The target is dihydroneopterin aldolase from Candidatus Bathyarchaeota: MGRIDPAKKYFDPSITDRERAIFEGGITLGAIYHQFVGIPITKNKKLAKILEKVITETMKIQPYKTDVKVRINLKKLKKSGKTPYSYETLKGEHLDVKVKTSYGKAKAILRMRYIPKLNYTLMYVEKVTPKKP

The starting design is a 67-residue minibinder: NFDEKLRKKTKIAIRVAKELRDFDKEELEKNDDDDFSDDDKESLRAFISDLIASLSVRILRLAFFRQ

Backbone model:
């Protein structure tokens, strides 16, 4: 596809397709975090699947995304002790995300997931191709 | 283009609101009145309402937040 990118002229001319693919993936990870952290959630698998689908569909609209996969991990949520729908909110530790981007010939895979050894939800670049600069 | 992205996001917001309202109905029908108190029903209703409102705002905000 001979897609024209009217925004390219605003980027430093030294930015490679690899760097652009990574950057676009980072935007999506940040968007997922900052747009969806804080929504009401509860420990319910059917609701989790509805939310996973909403996040995936809305993020796939953003440019250069070839795939977005979202899993909401319910294990850290408390079971409803007093009522079945007590109010908790989505946090980064609940999210397990994989984003794939493509720009030109470059492709990137980025992740956002809780890393137990770090006790932290990490956003990182898992893979970029082609590997050669 | 912006208009196409806004239309897609609006469509998603309407669909997810319907899915959540259907979930609400299913939970009310699935649970006995004896096992699902009036407080439980109110809690479910409030949770679903808050979730729909929250998702609608966030999905629409994404339409105006361009890359």
């Amino acid at each position: 596809m001979g897609r024209i990118d009217p925004a390219k002229k605003y980027f430093d001319p030294s930015i490679t397709d690899r760097e652009r693919a990574i950057f676009e993936g980072g935007i999506t990870l940040g968007a997922i975090y900052h747009q969806f952290v804080g929504i009401p959630i509860t420990k319910n698998k059917k609701l989790a699947k509805i939310l996973e689908k909403v996040i995936t569909e809305t993020m796939k609209i953003q440019p250069y995304k070839t795939d977005v996969k979202v899993r909401i991990n319910l294990k850290k949520l408390k079971k409803s002790g007093k009522t079945p729908y007590s109010y908790e909110t989505l946090k980064g530790e609940h999210l397990d995300v994989k984003v794939k981007t493509s720009y030109g010939k470059a492709k990137a895979i980025l992740r956002m997931r809780y890393i137990p050894k770090l006790n932290y939800t990490l956003m990182y670049v898992e893979k970029v191709t082609p590997k050669k600069p | 283009n912006f208009d196409e992205k806004l239309r897609k996001k609006t469509k998603i917001a309407i669909r997810v609101a319907k899915e959540l309202r259907d979930f609400d109905k299913e939970e009310l029908e699935k649970n006995d009145d004896d096992d699902f108190s009036d407080d439980d029903k109110e809690s479910l209703r409030a949770f679903i309402s808050d979730l729909i409102a929250s998702l609608s705002v966030r999905i629409l905000r994404l339409a105006f937040f361009r890359q």

The binder lays two helices across the target. The site includes a helical face running from Lys46 to Ile61, the stretch from Gln35 to Thr42, and a loop carrying Tyr85 and Tyr87. Every structure and binding outcome described here is computed, not measured. Substitutions always refer to the binder, and each variant is compared with the working design, the best one so far.

Does Arg66→Asn weaken binding?

Result: No, predicted binding looks about the same. Arg66, in the binder's tail, has no steady partner, while Asn rests against target Gln62. This small peripheral contact brings no clear benefit, and Arg stays.

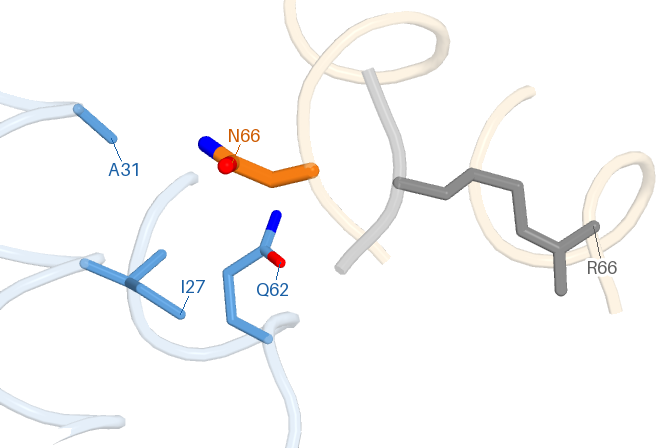
Arg66→Asn near target Ile27, Ala31 and Gln62, with the old side chain gray, the new one orange and target residues blue. Each close-up shows one of several predicted models, with close polar atoms joined by dashes; some don't hold up in repeat predictions, and the text doesn't count them.

Is the Ile12→Val variant a stronger or weaker binder than the working design?

Result: Weaker, by prediction. From the first helix, Ile12 packs against target Glu57 and Thr58. Val is one carbon shorter and only grazes them and Val54, which suggests that this position needs the reach of Ile. The substitution is dropped.

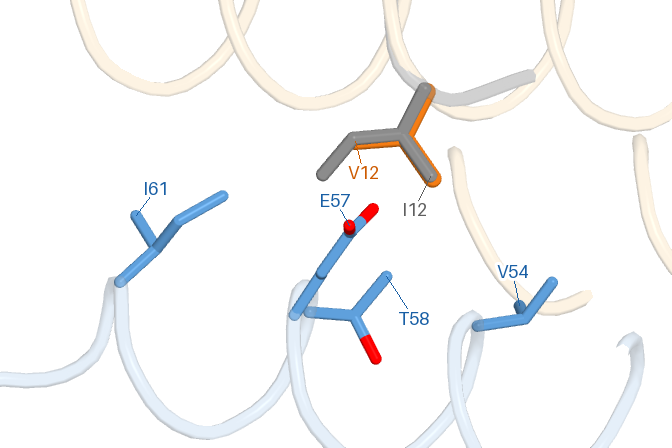
Ile12→Val with target Val54, Glu57, Thr58 and Ile61.

Should Ser43→Asp be adopted to improve affinity?

Result: It is optional, as modelled binding seems unaffected. Ser43, on the second helix, lies at the fringe of target Thr83 and Tyr85. Asp leans on Tyr85 but finds no partner for its charge. The working design keeps Ser.

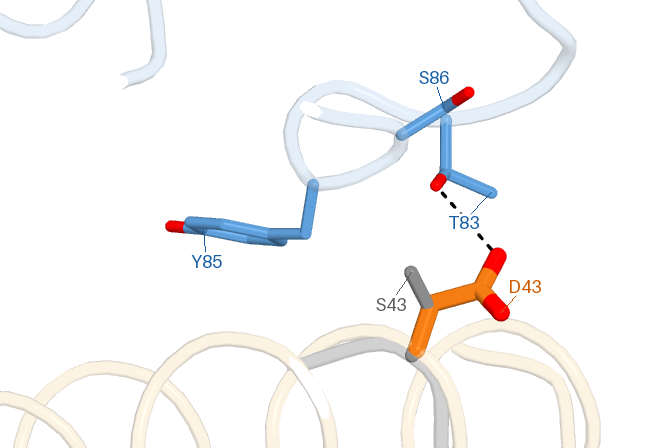
Ser43→Asp beside target Thr83, Tyr85 and Ser86.

What would you expect Phe23→Met + Ser43→Met to do to the strength of binding?

Result: Probably weaken it greatly. The ring of Phe23, on the first helix, spans target Asn44, Lys46, Leu47 and Tyr85, whereas Met reaches only Lys46 and Leu47. Met43 picks up target Pro84, but binder Leu44 loses Tyr85. Giving up the broad ring may be costly, though the two effects cannot be separated. Neither substitution is kept.

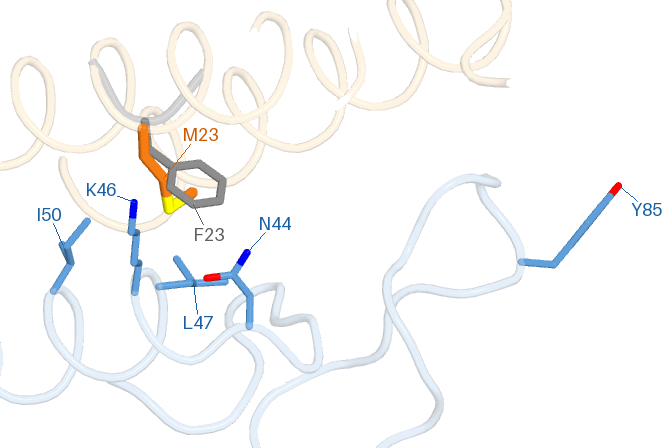
Phe23→Met among target Asn44, Lys46, Leu47, Ile50 and Tyr85.

Does the Arg58→Val variant lose affinity for the target?

Result: No, predicted affinity is roughly preserved. Arg58, on the second helix, hydrogen-bonds to the backbone of target Gln35 and Val37 and packs against Gln35 and Ile39. Val gives up those bonds and contacts target Gln35 and Phe36. Meanwhile binder Ser54 meets target Ile39 and binder Arg61 bonds to Gln35, perhaps compensating. Arg58 stays.

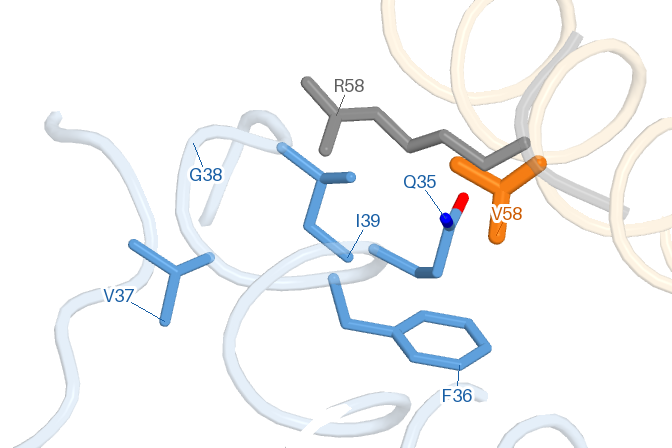
Arg58→Val against the target stretch from Gln35 to Ile39.

Does Phe23→Ile + Glu27→Leu + Leu62→Met damage the interface?

Result: Yes, binding likely suffers. Ile23 keeps target Lys46 and Leu47 and adds Ile50, but loses Asn44 and Tyr85. Leu27 cannot form the hydrogen bond that Glu makes to target Tyr85. Met62 retains Leu's contacts and adds target Thr58. The losses around Tyr85 are a plausible cause, and the whole set is discarded.

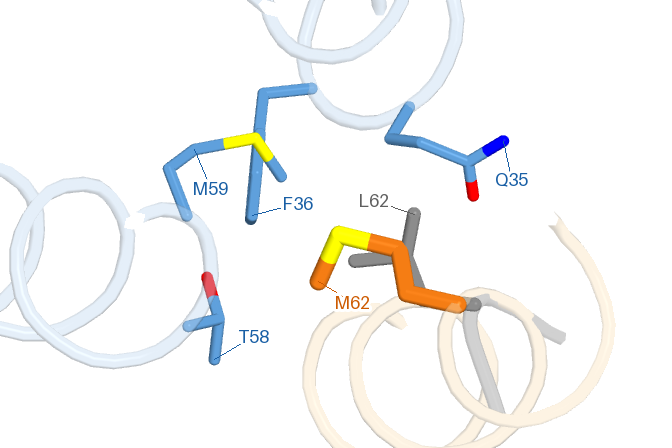
Leu62→Met with target Gln35, Phe36, Thr58 and Met59.

Does Ile48→Met weaken binding?

Result: Yes, severely in the prediction, which no longer places the binder reliably on the target. Ile48, on the second helix, has no steady target contact, so the contacts do not explain this. It may support the binder's own packing in a way that flexible Met cannot. Ile is retained.

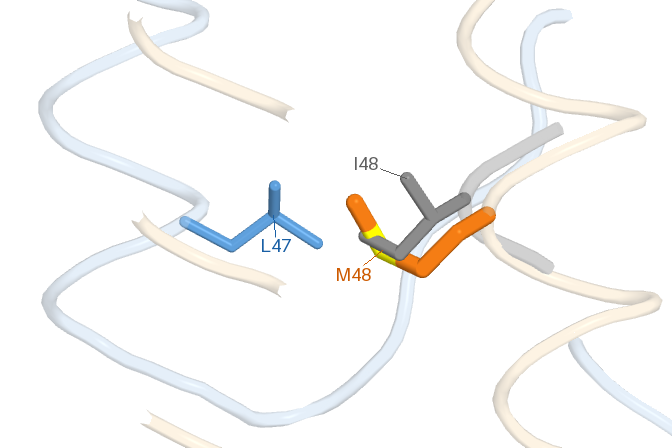
Ile48→Met near target Leu47.

Is the Glu26→Trp + Arg58→Phe variant a stronger or weaker binder than the working design?

Result: It is predicted to be far weaker, with no trustworthy bound arrangement. Glu26 normally forms a salt bridge with target Lys46, and Arg58 bonds to the target backbone. Bulky rings can supply neither interaction and may crowd the interface. Either substitution could be responsible, and both are dropped.

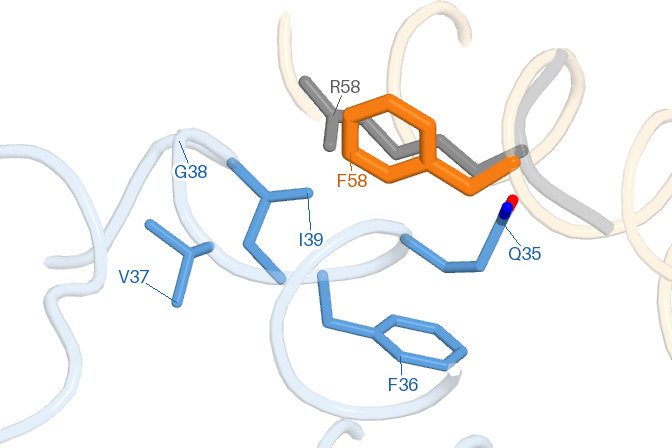
Arg58→Phe beside target Gln35, Phe36, Val37, Gly38 and Ile39.

Should Arg15→Glu + Leu51→Met be adopted to improve affinity?

Result: They are optional, since computed binding hardly moves. Arg15 pairs with target Glu57 but sits near the like-charged Lys53, while Glu15 has its own like-charge neighbor in Glu57. Binder Leu51 packs against target Ile39, Pro40 and Leu51, where Met makes only light contact. Binder Arg61 gains a bond to target Gln35, but the contacts do not fully explain the tie. The working design is unchanged.

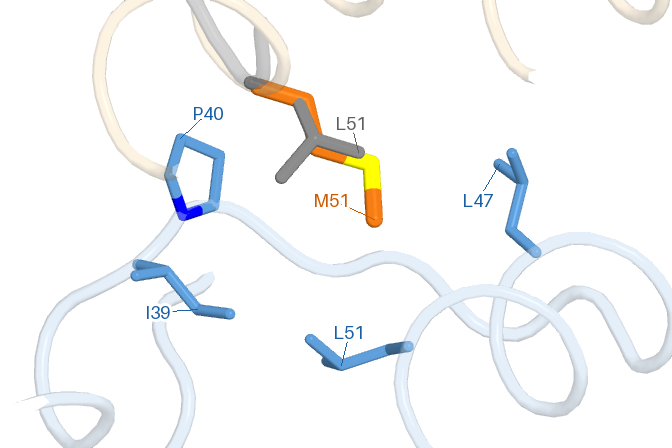
Leu51→Met with target Ile39, Pro40, Leu47 and Leu51.

What would you expect Gln67→Met to do to the strength of binding?

Result: Probably nothing. The binder's last residue touches target Gln62 as Gln and has no steady partner as Met. That contact appears dispensable, as is common at a chain end. Met is not adopted.

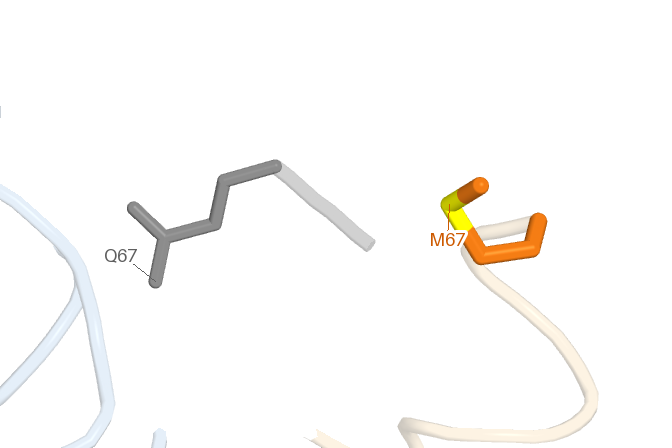
Gln67→Met, with the old binder laid onto the new pose and no target residue close enough to draw.

Does the Arg61→Gly variant lose affinity for the target?

Result: No, it gains predicted affinity. Position 61, late in the second helix, only brushes target Gln35 with either residue. Elsewhere, binder Asp40 gains contact with target Thr83. The local contacts do not explain the improvement, though Gly may let the helix settle differently. This variant becomes the working design.

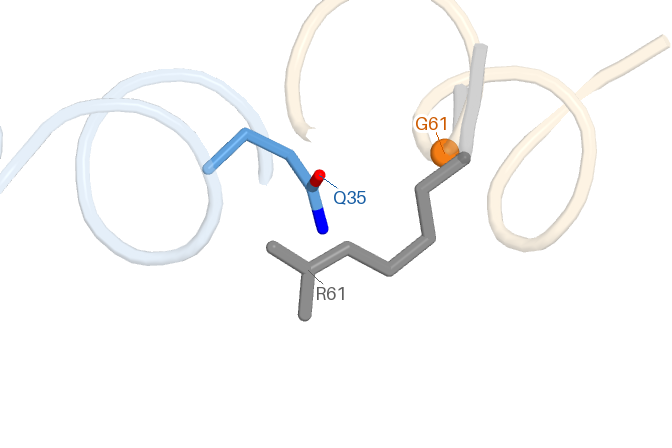
Arg61→Gly next to target Gln35.

Does Phe23→Tyr + Ser43→Val + Arg58→Asn damage the interface?

Result: Yes, binding likely suffers badly. Tyr23 keeps Phe's contacts and adds a hydrogen bond to target Asn44, while Val43 shifts from target Pro84 to Tyr85. Asn58 bonds to target Gln35 but loses Val37 and Ile39. Binder Phe36 also loses target Tyr85, and binder Leu55 loses target Ile39. Thinner packing may outweigh the new bond, but no single cause is isolated. None is kept.

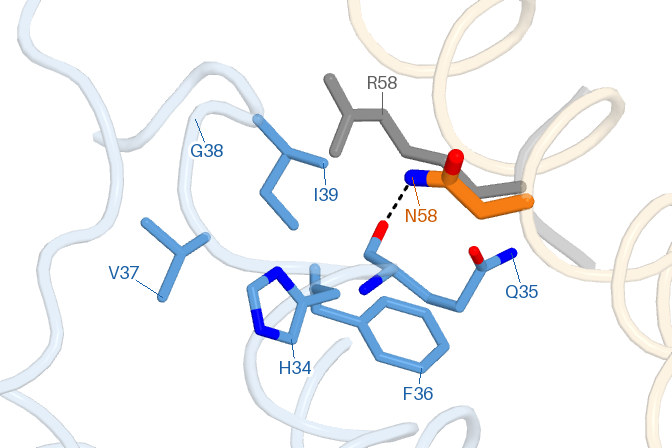
Arg58→Asn along the target stretch from His34 to Ile39.

Does Arg58→Ala + Leu62→Val weaken binding?

Result: No, modelled binding is about level. Ala58 sits against target Gln35 and Phe36 and bonds to Gln35 through its backbone, while binder Ser54 again meets target Ile39. Val62 loses Leu's hold on target Gln35, Phe36 and Met59. The tie is surprising given these losses, and suggests that this end of the helix tolerates smaller side chains. The pair is not carried forward.

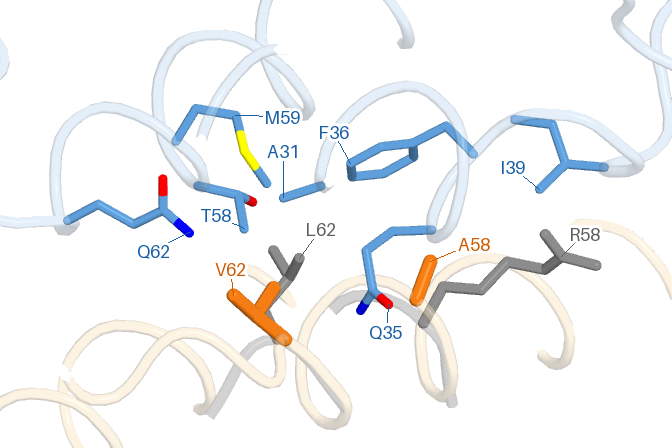
Arg58→Ala + Leu62→Val with target Gln35, Phe36, Ile39, Thr58 and Met59.

Is the Ala46→Lys + Phe47→Leu + Gln67→Asn variant a stronger or weaker binder than the working design?

Result: Stronger, by prediction. On the second helix, Phe47 contacts target Pro40, Ile41, Thr42 and Leu47, whereas Leu packs against Thr42, Tyr85 and Tyr87. The new Lys46 just reaches target Tyr87, and Asn67 grazes target Gln62. Binder Glu27 and Ser43 also gain packing against target Tyr85 and Thr83, respectively. A smaller hydrophobic residue may seat the tyrosine loop better, but the credit belongs to the set. All three enter the working design.

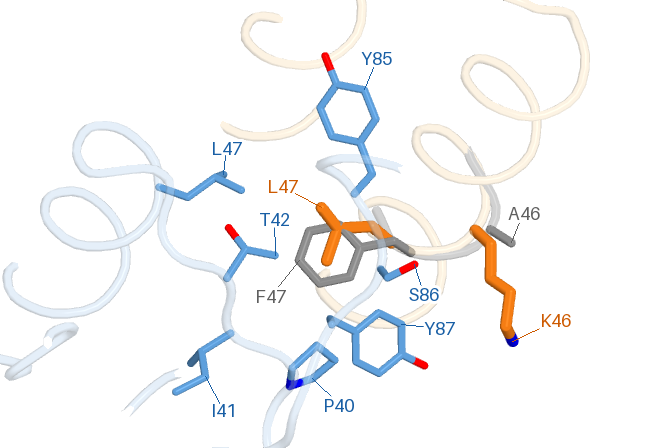
Phe47→Leu + Ala46→Lys with target Pro40, Thr42, Leu47, Tyr85 and Tyr87.

Should Lys5→Asp + Leu47→Thr + Asp50→Tyr be adopted to improve affinity?

Result: No, they seem to undermine predicted binding badly. The short Asp5 loses most of Lys's contact with target Ile61. Thr47 bonds to the backbone of target Tyr85 and keeps Tyr87, but no longer packs against Thr42 or Tyr85. Tyr50 adds target Pro40 while giving up Asp's hydrogen bond to Tyr87. Any of these losses could matter, and the set is dropped.

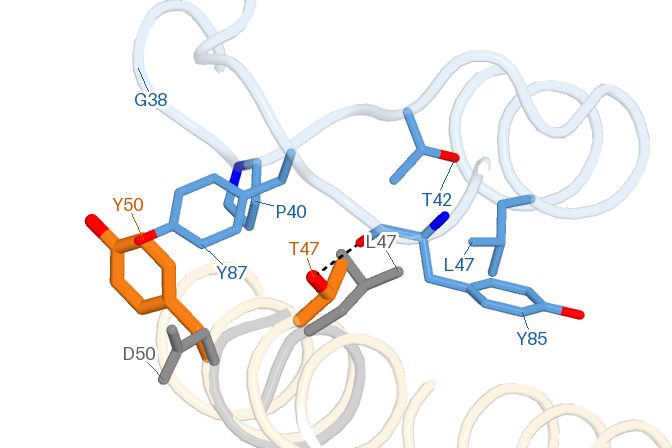
Leu47→Thr + Asp50→Tyr with target Pro40, Thr42, Tyr85 and Tyr87.

What would you expect Arg15→Lys + Glu27→Asp + Leu47→Pro to do to the strength of binding?

Result: Probably weaken it drastically, as no reliable complex is predicted. The original residues engage target Glu57, Tyr85 and the patch from Thr42 to Tyr87, respectively. Lys and Asp preserve charge but shorten reach. Pro lacks the backbone NH that a helix needs, making it the likeliest culprit, although it is not tested alone. All three are discarded.

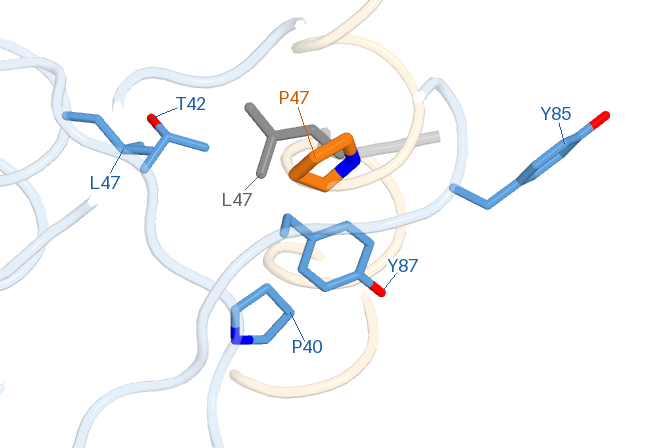
Leu47→Pro among target Pro40, Thr42, Leu47, Tyr85 and Tyr87.

Does the Asp32→Ala + Ser43→Gly + Leu44→Asn variant lose affinity for the target?

Result: Yes, much predicted affinity is lost. Loop position 32 has no steady target contact either way. Gly43 gives up Ser's hydrogen bond to target Thr83, and polar Asn44 abandons Leu's packing on target Tyr85. Binder Glu27 and Phe36 lose Tyr85 too, suggesting that the cluster around this ring comes apart. The working design stands.

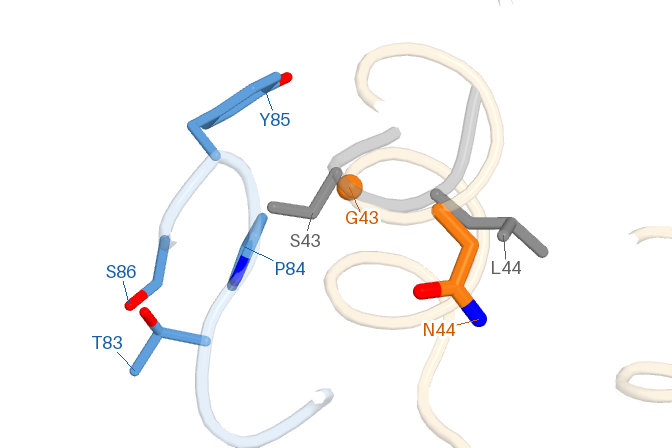
Ser43→Gly + Leu44→Asn beside target Thr83, Pro84, Tyr85 and Ser86.

Does Lys9→Leu + Asp34→Lys damage the interface?

Result: No, it likely benefits binding. Lys9, on the first helix, only skims target Ile61, while Leu packs against both Thr58 and Ile61. Binder Leu62 also gains target Phe36, Thr58 and Met59. Loop position 34 has no steady partner before or after. Better hydrophobic packing is the natural reading, though the charge reversal may contribute. Both substitutions are kept.

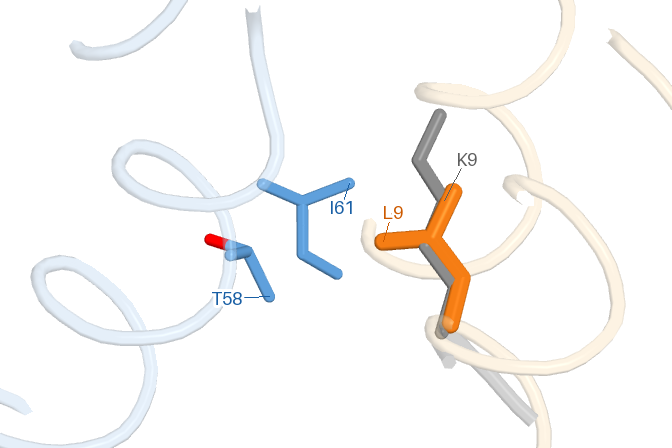
Lys9→Leu against target Thr58 and Ile61.

The best design overall carries Lys9→Leu + Asp34→Lys + Ala46→Lys + Phe47→Leu + Arg61→Gly + Gln67→Asn. It is predicted to bind far better than the start, with a confidently modelled interface.

Its sequence is: NFDEKLRKLTKIAIRVAKELRDFDKEELEKNDDKDFSDDDKESLRKLISDLIASLSVRILGLAFFRN

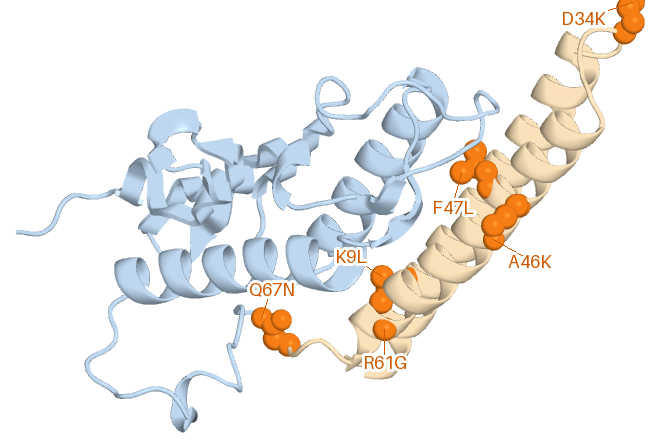
The whole final complex, with the target pale blue, the binder pale orange and side chains that differ from the start as orange spheres.

Against this target, the predictions favor hydrophobic side chains along the helical face: binder Leu9 and Ile12 near target Thr58 and Ile61, continued by binder Val16, Leu20, Leu55 and Ile59. They also favor Phe23 across target Asn44, Lys46 and Leu47, although its replacements all come with other substitutions. At the edge, binder Glu19 and Glu26 pair with target Lys53 and Lys46.

At the target's tyrosine loop, the favored arrangement mixes packing with hydrogen bonds. Binder Phe36, Leu44 and Leu47 surround Tyr85, while binder Glu27, Ser43 and Asp50 bond to Tyr85, Thr83 and Tyr87, respectively. Gly is preferred to Arg at binder position 61, position 58 tolerates small nonpolar residues, and the tail is forgiving.

The predictions argue against shortening Ile12 or replacing Ile48 with Met. Less directly, they warn against combinations that put polar residues at 44 or 47, Pro within the second helix, or bulky rings at 26 and 58.